# Worked Example: Fitting an Antibody Fv to a Mixed Greasy and Charged Surface

The target was a putative N-acetyltransferase from Carnobacteriaceae, and the site on it posed a problem of mixed chemistry. Strand and helix residues offered a greasy surface of isoleucine, phenylalanine and methionine, but acidic side chains crowded around it, with a few basic ones between. A binder had to bury nonpolar groups while answering charges at the rim. Both the structures and the verdicts below are a prediction model's reading of the interface; nothing was measured at the bench.

Target sequence: MKIIETRDAQLMAKLGHVMQEKHKEMYPDFFKPYDEKAILHYFQEIFKNPKQQVFLWMDDQQESEQIAAYLWLEEEAIAETVYRYGYTRLYLHHILIMPAYQGKGLSKELLAFADNFAKERGISQLELHYWSDNVRAKRVYQQLGYEVYTEVAYKQL

Starting Fv, heavy chain (HC) and light chain (LC): VH: QVQLQQSGPELVRPGASVKISCKASGYTLTFYDMNWVKQRPGQGLEWIGWIKLRDGKTKYNEKFKGKATLTVDKSSSTAFMQLSSLTSEDSAVYFCATDRFGRLAYWGQGTTVTVSS VL: DIVMTQAAFSNPVTLGTSASISCRSSKSNNKSLYIYLYYWYLQRPGQSPQLLIYRASTRYSGVPDRFSGSGSGTDFALRISRVEAEDVGVYYCGQYTVLSVTFGTGTKLELK

Residues were numbered sequentially along each chain. In the starting design, HC F31 sat against the target's I3, A112, F113 and N116, and HC F101 against its F55 and F113. Around them, HC K52 paired with target D60, HC R54 with E109, HC D99 with K2, HC R100 with E120, and HC R103 with E5. The light chain covered target M58 with Y34, I35 and V98. Each mutant below was built on the working design, meaning the best so far.

## 1. HC D33E + HC R54V

This first mutant paired a longer acid in CDR-H1 with a nonpolar side chain in CDR-H2. The modelled interface deteriorated, and the starting design was kept. HC D33 had made only slight contact with target K2, whereas HC R54 had formed a salt bridge with target E109. Valine cannot replace that charge, which may have contributed, but the mutant had no reliable modelled placement, so the two swaps could not be separated.

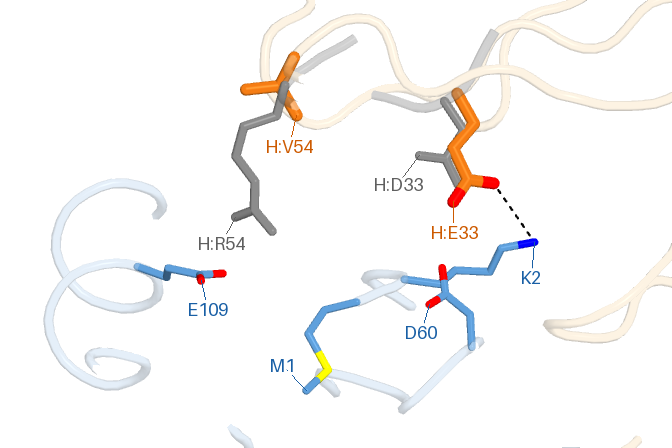
Old side chains are gray, new ones orange and target residues blue in this close-up of HC D33E + HC R54V, with target M1, K2, D60 and E109 drawn. Here and below, any dashes link polar atoms that lie close in one sampled model; the description keeps to bonds found in a majority of the models.

## 2. HC F101W

Here a single swap enlarged an aromatic side chain in CDR-H3. The modelled interface improved, and HC W101 entered the working design. The phenylalanine had packed against target F55 and F113; the tryptophan kept both and also reached I3, I4 and F117. The backbone hydrogen bond to target E5 survived. The likely reason is size: a larger aromatic surface covered more of a greasy patch.

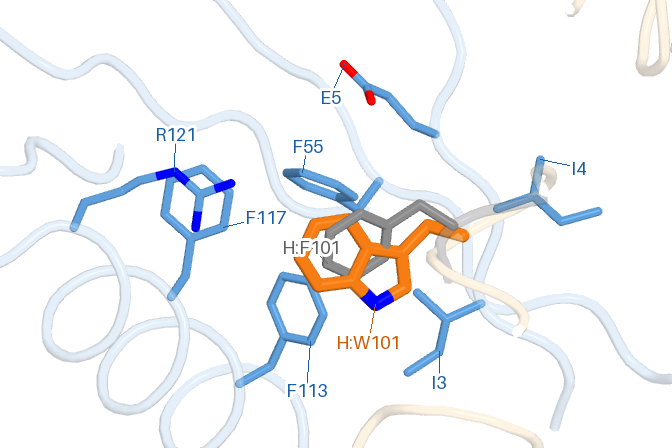
HC F101W, with target I3, I4, E5, F55, F113, F117 and R121 drawn.

## 3. HC D33S + LC R55Q

One swap removed an acid from CDR-H1 and the other a base from CDR-L2. The calculation disfavored the pair, so neither was carried forward. In the working design, HC D33 now formed a salt bridge with target K2; HC S33 scarcely touched it. LC R55 had lain against target R7, a like charge, and LC Q55 instead hydrogen-bonded to the backbone of target E5 and R7. HC W101 also lost its contacts with target I3 and I4. Losing the charge pair with K2 probably hurt, though the swaps were never tested apart.

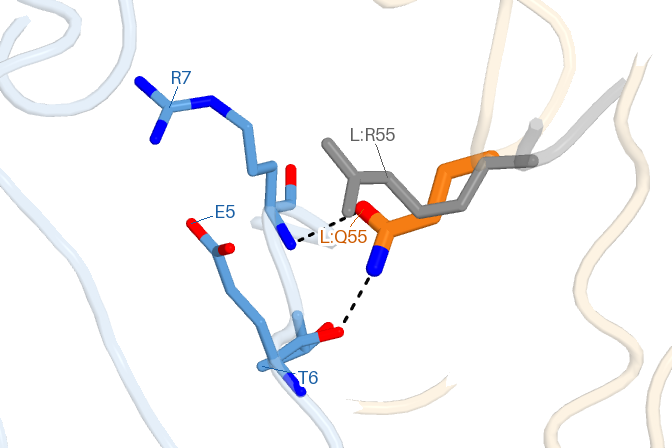
LC R55Q from this mutant, with target E5, T6 and R7 drawn.

## 4. LC L33V

This swap trimmed a nonpolar side chain in CDR-L1. The predicted result was essentially unchanged, and the working design kept its leucine. LC L33 had packed against target L11, while LC V33 made only light contact with L11 and M58. Both side chains are nonpolar, which may be why the smaller one cost so little.

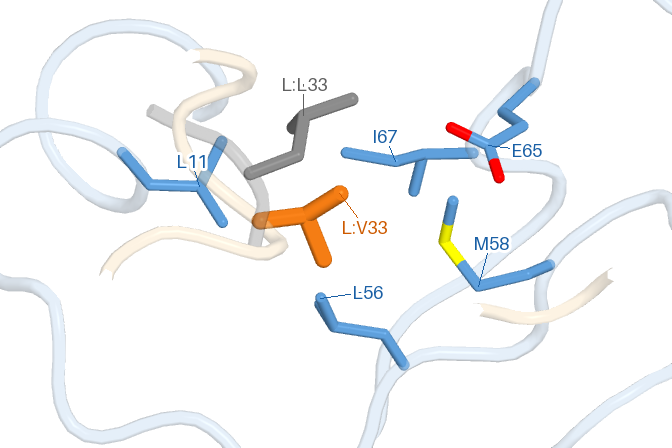
LC L33V, with target L11, L56, M58, E65 and I67 drawn.

## 5. HC T28E + HC D33P

Both swaps fell in CDR-H1, one adding an acid and the other replacing an acid with proline. The modelled interface deteriorated severely, and the working design stood. HC T28 had made light contact with target N116 and E120, while HC D33 had held its salt bridge with target K2. Proline could not supply that charge, and it also restricts the backbone; either might have mattered. With no dependable placement for the mutant, the contacts could not settle the cause.

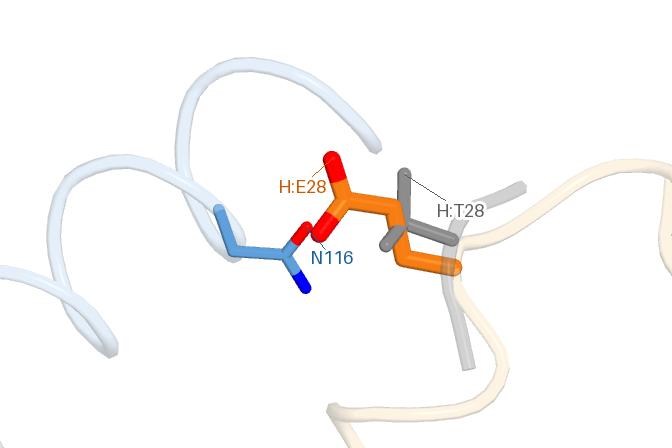
HC T28E laid onto the earlier design's pose, with target N116 drawn.

## 6. HC R54F + LC L33F

Two phenylalanines were introduced, one in CDR-H2 and one in CDR-L1. The calculation strongly disfavored this mutant, and both were dropped. HC R54 had paired with target E109, and LC L33 had packed against target L11. Phenylalanine carries no charge to offer E109, a plausible part of the loss. Whether the bulkier LC F33 also did harm remained open, because the model settled on no trustworthy interface.

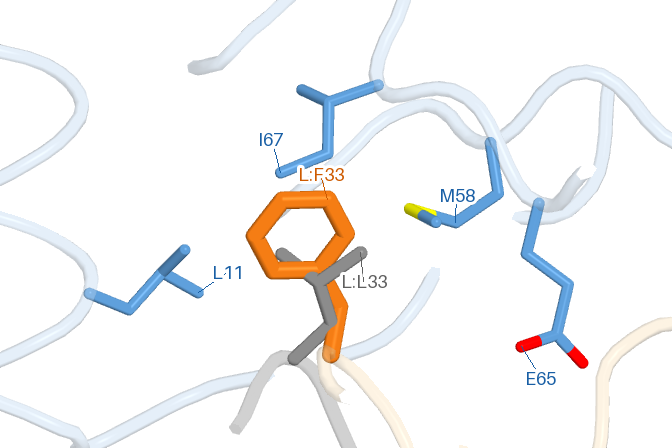
LC L33F from this mutant, with target L11, M58, E65 and I67 drawn.

## 7. HC K52H + LC Y36V

A lysine in CDR-H2 became histidine, and a tyrosine in CDR-L1 became valine. The modelled interface improved greatly, and both swaps joined the working design. HC K52 had formed a salt bridge with target D60; HC H52 hydrogen-bonded to D60 and packed against target K2. Nearby, HC W50 gained a hydrogen bond to D60, HC T58 one from its backbone to target Q61, and HC K59 one to the backbone of D60. Position 36 of LC had no steady target contact before or after. The new contacts therefore clustered around HC H52, but that did not prove LC V36 irrelevant.

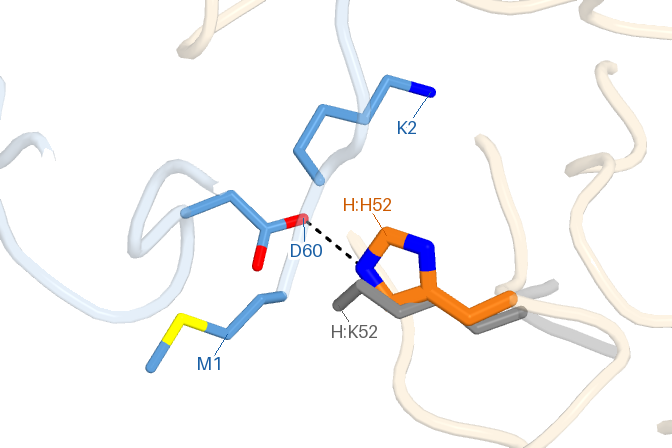
HC K52H, with target M1, K2 and D60 drawn.

## 8. HC T28D + LC L99F

This mutant placed an acid in CDR-H1 and an aromatic ring in CDR-L3. The calculation favored it, and both swaps were carried forward. HC T28 had only grazed target N116, whereas HC D28 hydrogen-bonded to it. LC L99 had made light contact with target Q62 and E63; LC F99 packed against E63, S64 and E65. HC H52 meanwhile shifted from target K2 to M1, contacting its side and hydrogen-bonding to its backbone. A polar group facing an amide and a larger ring both seem reasonable gains, but their shares were unknown.

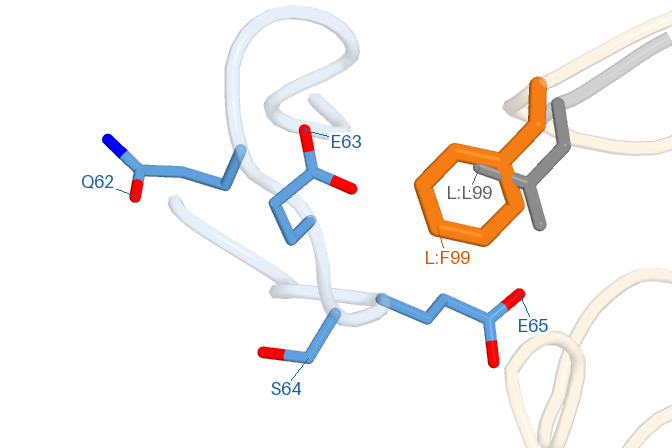
LC L99F from this mutant, with target Q62, E63, S64 and E65 drawn.

## 9. HC H52N + LC F99L

Histidine gave way to a smaller polar side chain, and LC F99 returned to leucine. The modelled interface deteriorated, so the working design kept both aromatics. HC N52 retained the hydrogen bond to the backbone of target M1 but lost the one to D60. LC L99 fell back to light contact with target Q62 and E63. Hydrogen bonds from HC W50 to D60 and from the HC T58 backbone to Q61 also disappeared. Less ring surface at both positions was a likely factor, though the swaps remained entangled.

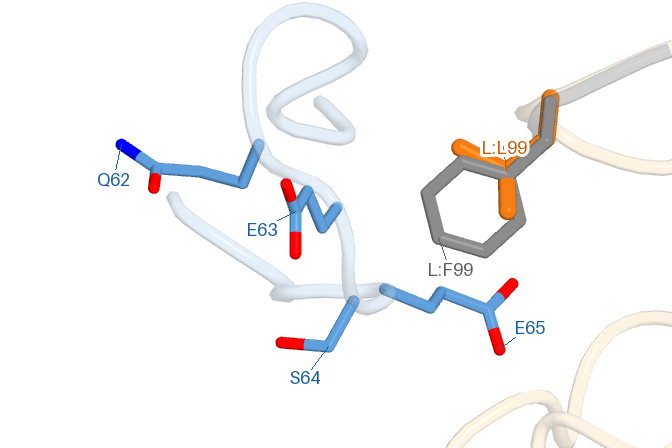
LC F99L from this mutant, with target Q62, E63, S64 and E65 drawn.

## 10. HC D33L + LC Y34R

A leucine replaced the acid in CDR-H1, and an arginine replaced a tyrosine in CDR-L1. The predicted interface was much worse, and neither swap was kept. HC D33 had paired with target K2, a partnership leucine cannot reproduce. LC Y34 had packed against target L11, E65 and I67, with its backbone hydrogen-bonded to E65. Losing the acid was a probable liability, but without a reliable placement the damage could not be divided.

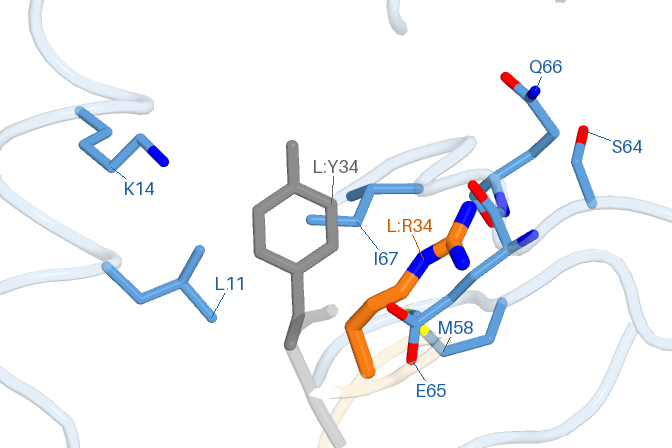
LC Y34R laid onto the earlier design's pose, with target L11, K14, M58, S64, E65, Q66 and I67 drawn.

## 11. HC D28L + HC H52F

Two polar heavy-chain positions were made nonpolar together. The calculation disfavored the result by a wide margin, leaving the working design intact. HC L28 had no steady target contact in place of the hydrogen bond to N116. HC F52 only grazed target M1, and the hydrogen bonds to D60 and the M1 backbone were gone. An aromatic ring alone evidently did not replace histidine's polar contacts, although HC D28L may have shared in the loss.

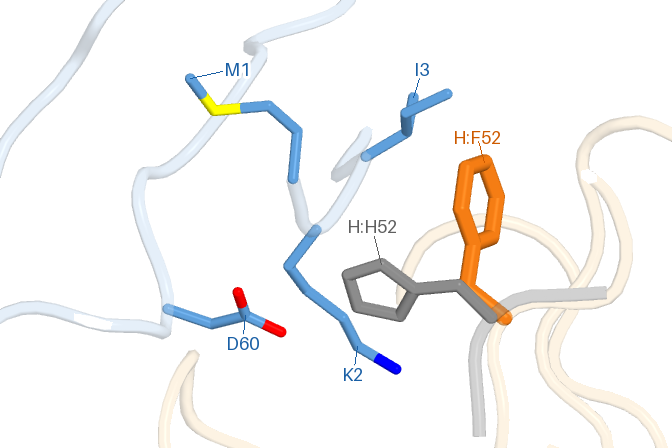
HC H52F from this mutant, with target M1, K2, I3 and D60 drawn.

## 12. LC V98I

This swap lengthened a nonpolar side chain in CDR-L3. The prediction hardly moved, and valine stayed. LC V98 had packed against target M58, D60 and E65; LC I98 kept those contacts and added K2. Elsewhere, HC H52 lost its hydrogen bond to the backbone of target M1. That loss may have offset the extra contact.

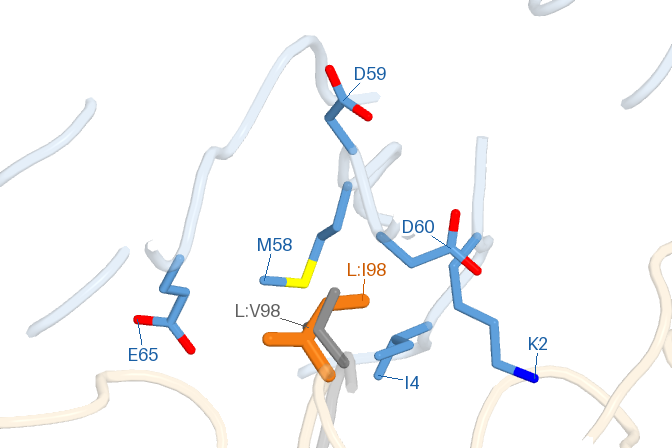
LC V98I, with target K2, I4, M58, D59, D60 and E65 drawn.

## 13. HC F31S

A large aromatic side chain in CDR-H1 became a small polar one. The modelled interface deteriorated drastically, and the working design kept HC F31. The phenylalanine had packed against target I3, A112, F113 and N116, while HC S31 held no steady contact. HC Y32 also lost its hydrogen bond to target E120. As a lone swap this was unusually clear: serine was probably too small and too polar to fill the greasy site.

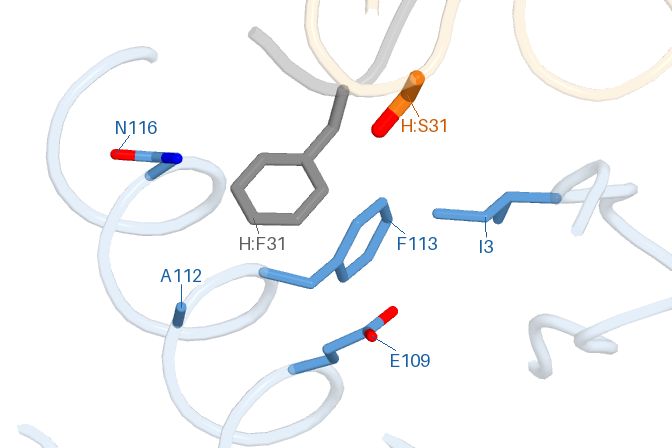
HC F31S, with target I3, E109, A112, F113 and N116 drawn.

## 14. HC H52K + LC V98N

Lysine returned to CDR-H2, and a polar amide replaced valine in CDR-L3. The calculation disfavored the pair, and neither was adopted. HC K52 regained a salt bridge with target D60 but gave up contact with M1, and the surrounding hydrogen bonds from HC W50, T58 and K59 vanished. LC N98 kept only light contact with target E63, whereas LC V98 had packed against M58, D60 and E65. Asparagine's polarity suited M58 poorly, a plausible contribution alongside the lysine.

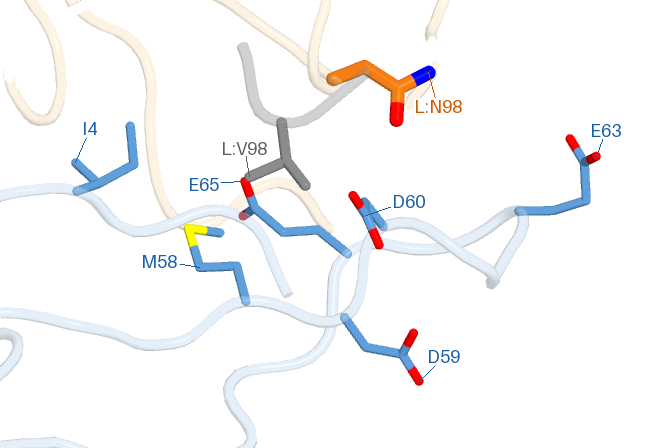
LC V98N from this mutant, with target I4, M58, D59, D60, E63 and E65 drawn.

## 15. HC R54H + LC I35Q

The last mutant put histidine in CDR-H2 and glutamine in CDR-L1. Its modelled interface was far worse, and the working design remained unchanged. HC H54 still hydrogen-bonded to target E109 and to the backbone of M1, but the salt bridge with E109 was lost. LC I35 had packed against target I4 and M58 and hydrogen-bonded through its backbone to E65; LC Q35 merely brushed D8. A polar side chain was a poor match for that greasy pair, though the arginine's loss may also have counted.

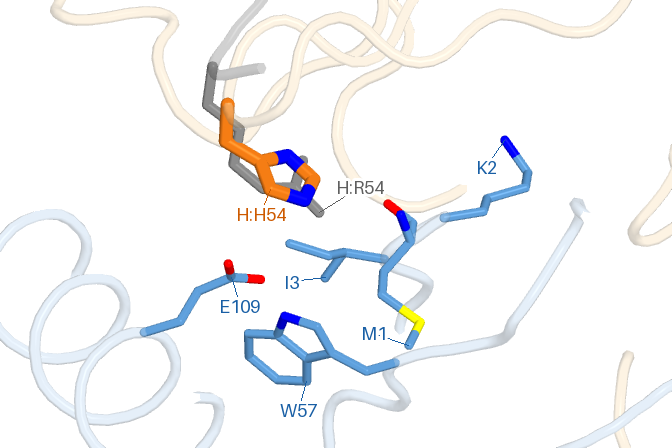
HC R54H from this mutant, with target M1, K2, I3, W57 and E109 drawn.

## The Final Design

The overall best was the design reached with mutant 8. It differed from the start by HC T28D + HC K52H + HC F101W + LC Y36V + LC L99F, and its modelled interface was greatly improved over the starting one.

Final Fv, heavy and light chains: VH: QVQLQQSGPELVRPGASVKISCKASGYDLTFYDMNWVKQRPGQGLEWIGWIHLRDGKTKYNEKFKGKATLTVDKSSSTAFMQLSSLTSEDSAVYFCATDRWGRLAYWGQGTTVTVSS VL: DIVMTQAAFSNPVTLGTSASISCRSSKSNNKSLYIVLYYWYLQRPGQSPQLLIYRASTRYSGVPDRFSGSGSGTDFALRISRVEAEDVGVYYCGQYTVFSVTFGTGTKLELK

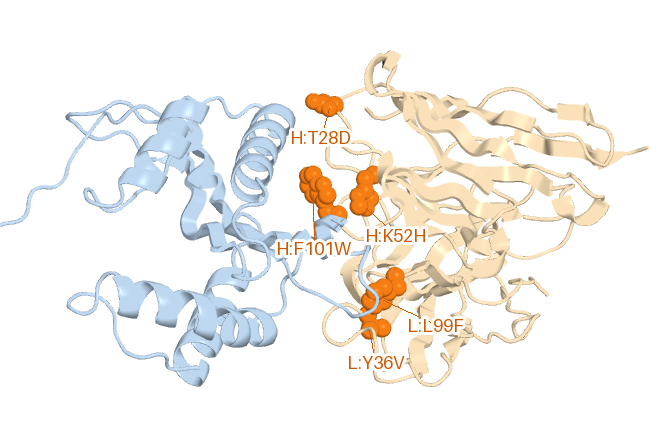
The whole final complex, with the target pale blue, the binder pale orange and the side chains that differ from the start shown as orange spheres.

## What This Target Wants from a Binder

The predictions favored large aromatics at the center. HC F31 and HC W101 filled the surface around target I3, F55 and F113, and lone swaps supported both: tryptophan helped at 101, and serine was costly at 31.

At the rim, they favored matched charge. Every replacement of HC D33, facing target K2, and of HC R54, facing E109, accompanied a decline. Each was tested with another swap, however, so the cost of either position alone is unknown. Even glutamate at HC 33 came with a loss, so charge alone may not suffice there.

At HC 52, histidine appeared in the favored designs, while lysine, asparagine and phenylalanine did worse in paired swaps. A side chain both aromatic and polar seems to suit target M1 and D60. At HC 28, aspartate was favored alongside LC F99; glutamate and leucine appeared only in declining pairs.

The light chain called for nonpolar contact near target M58. LC V98 tolerated isoleucine and LC L33 tolerated valine, but polar swaps at LC 35 and 98 coincided with losses. Phenylalanine at LC 99 looked better than leucine, again only in pairs. The predictions therefore advise against shrinking the central aromatics, stripping charge opposite K2 or E109, and placing polar groups against the greasy surface.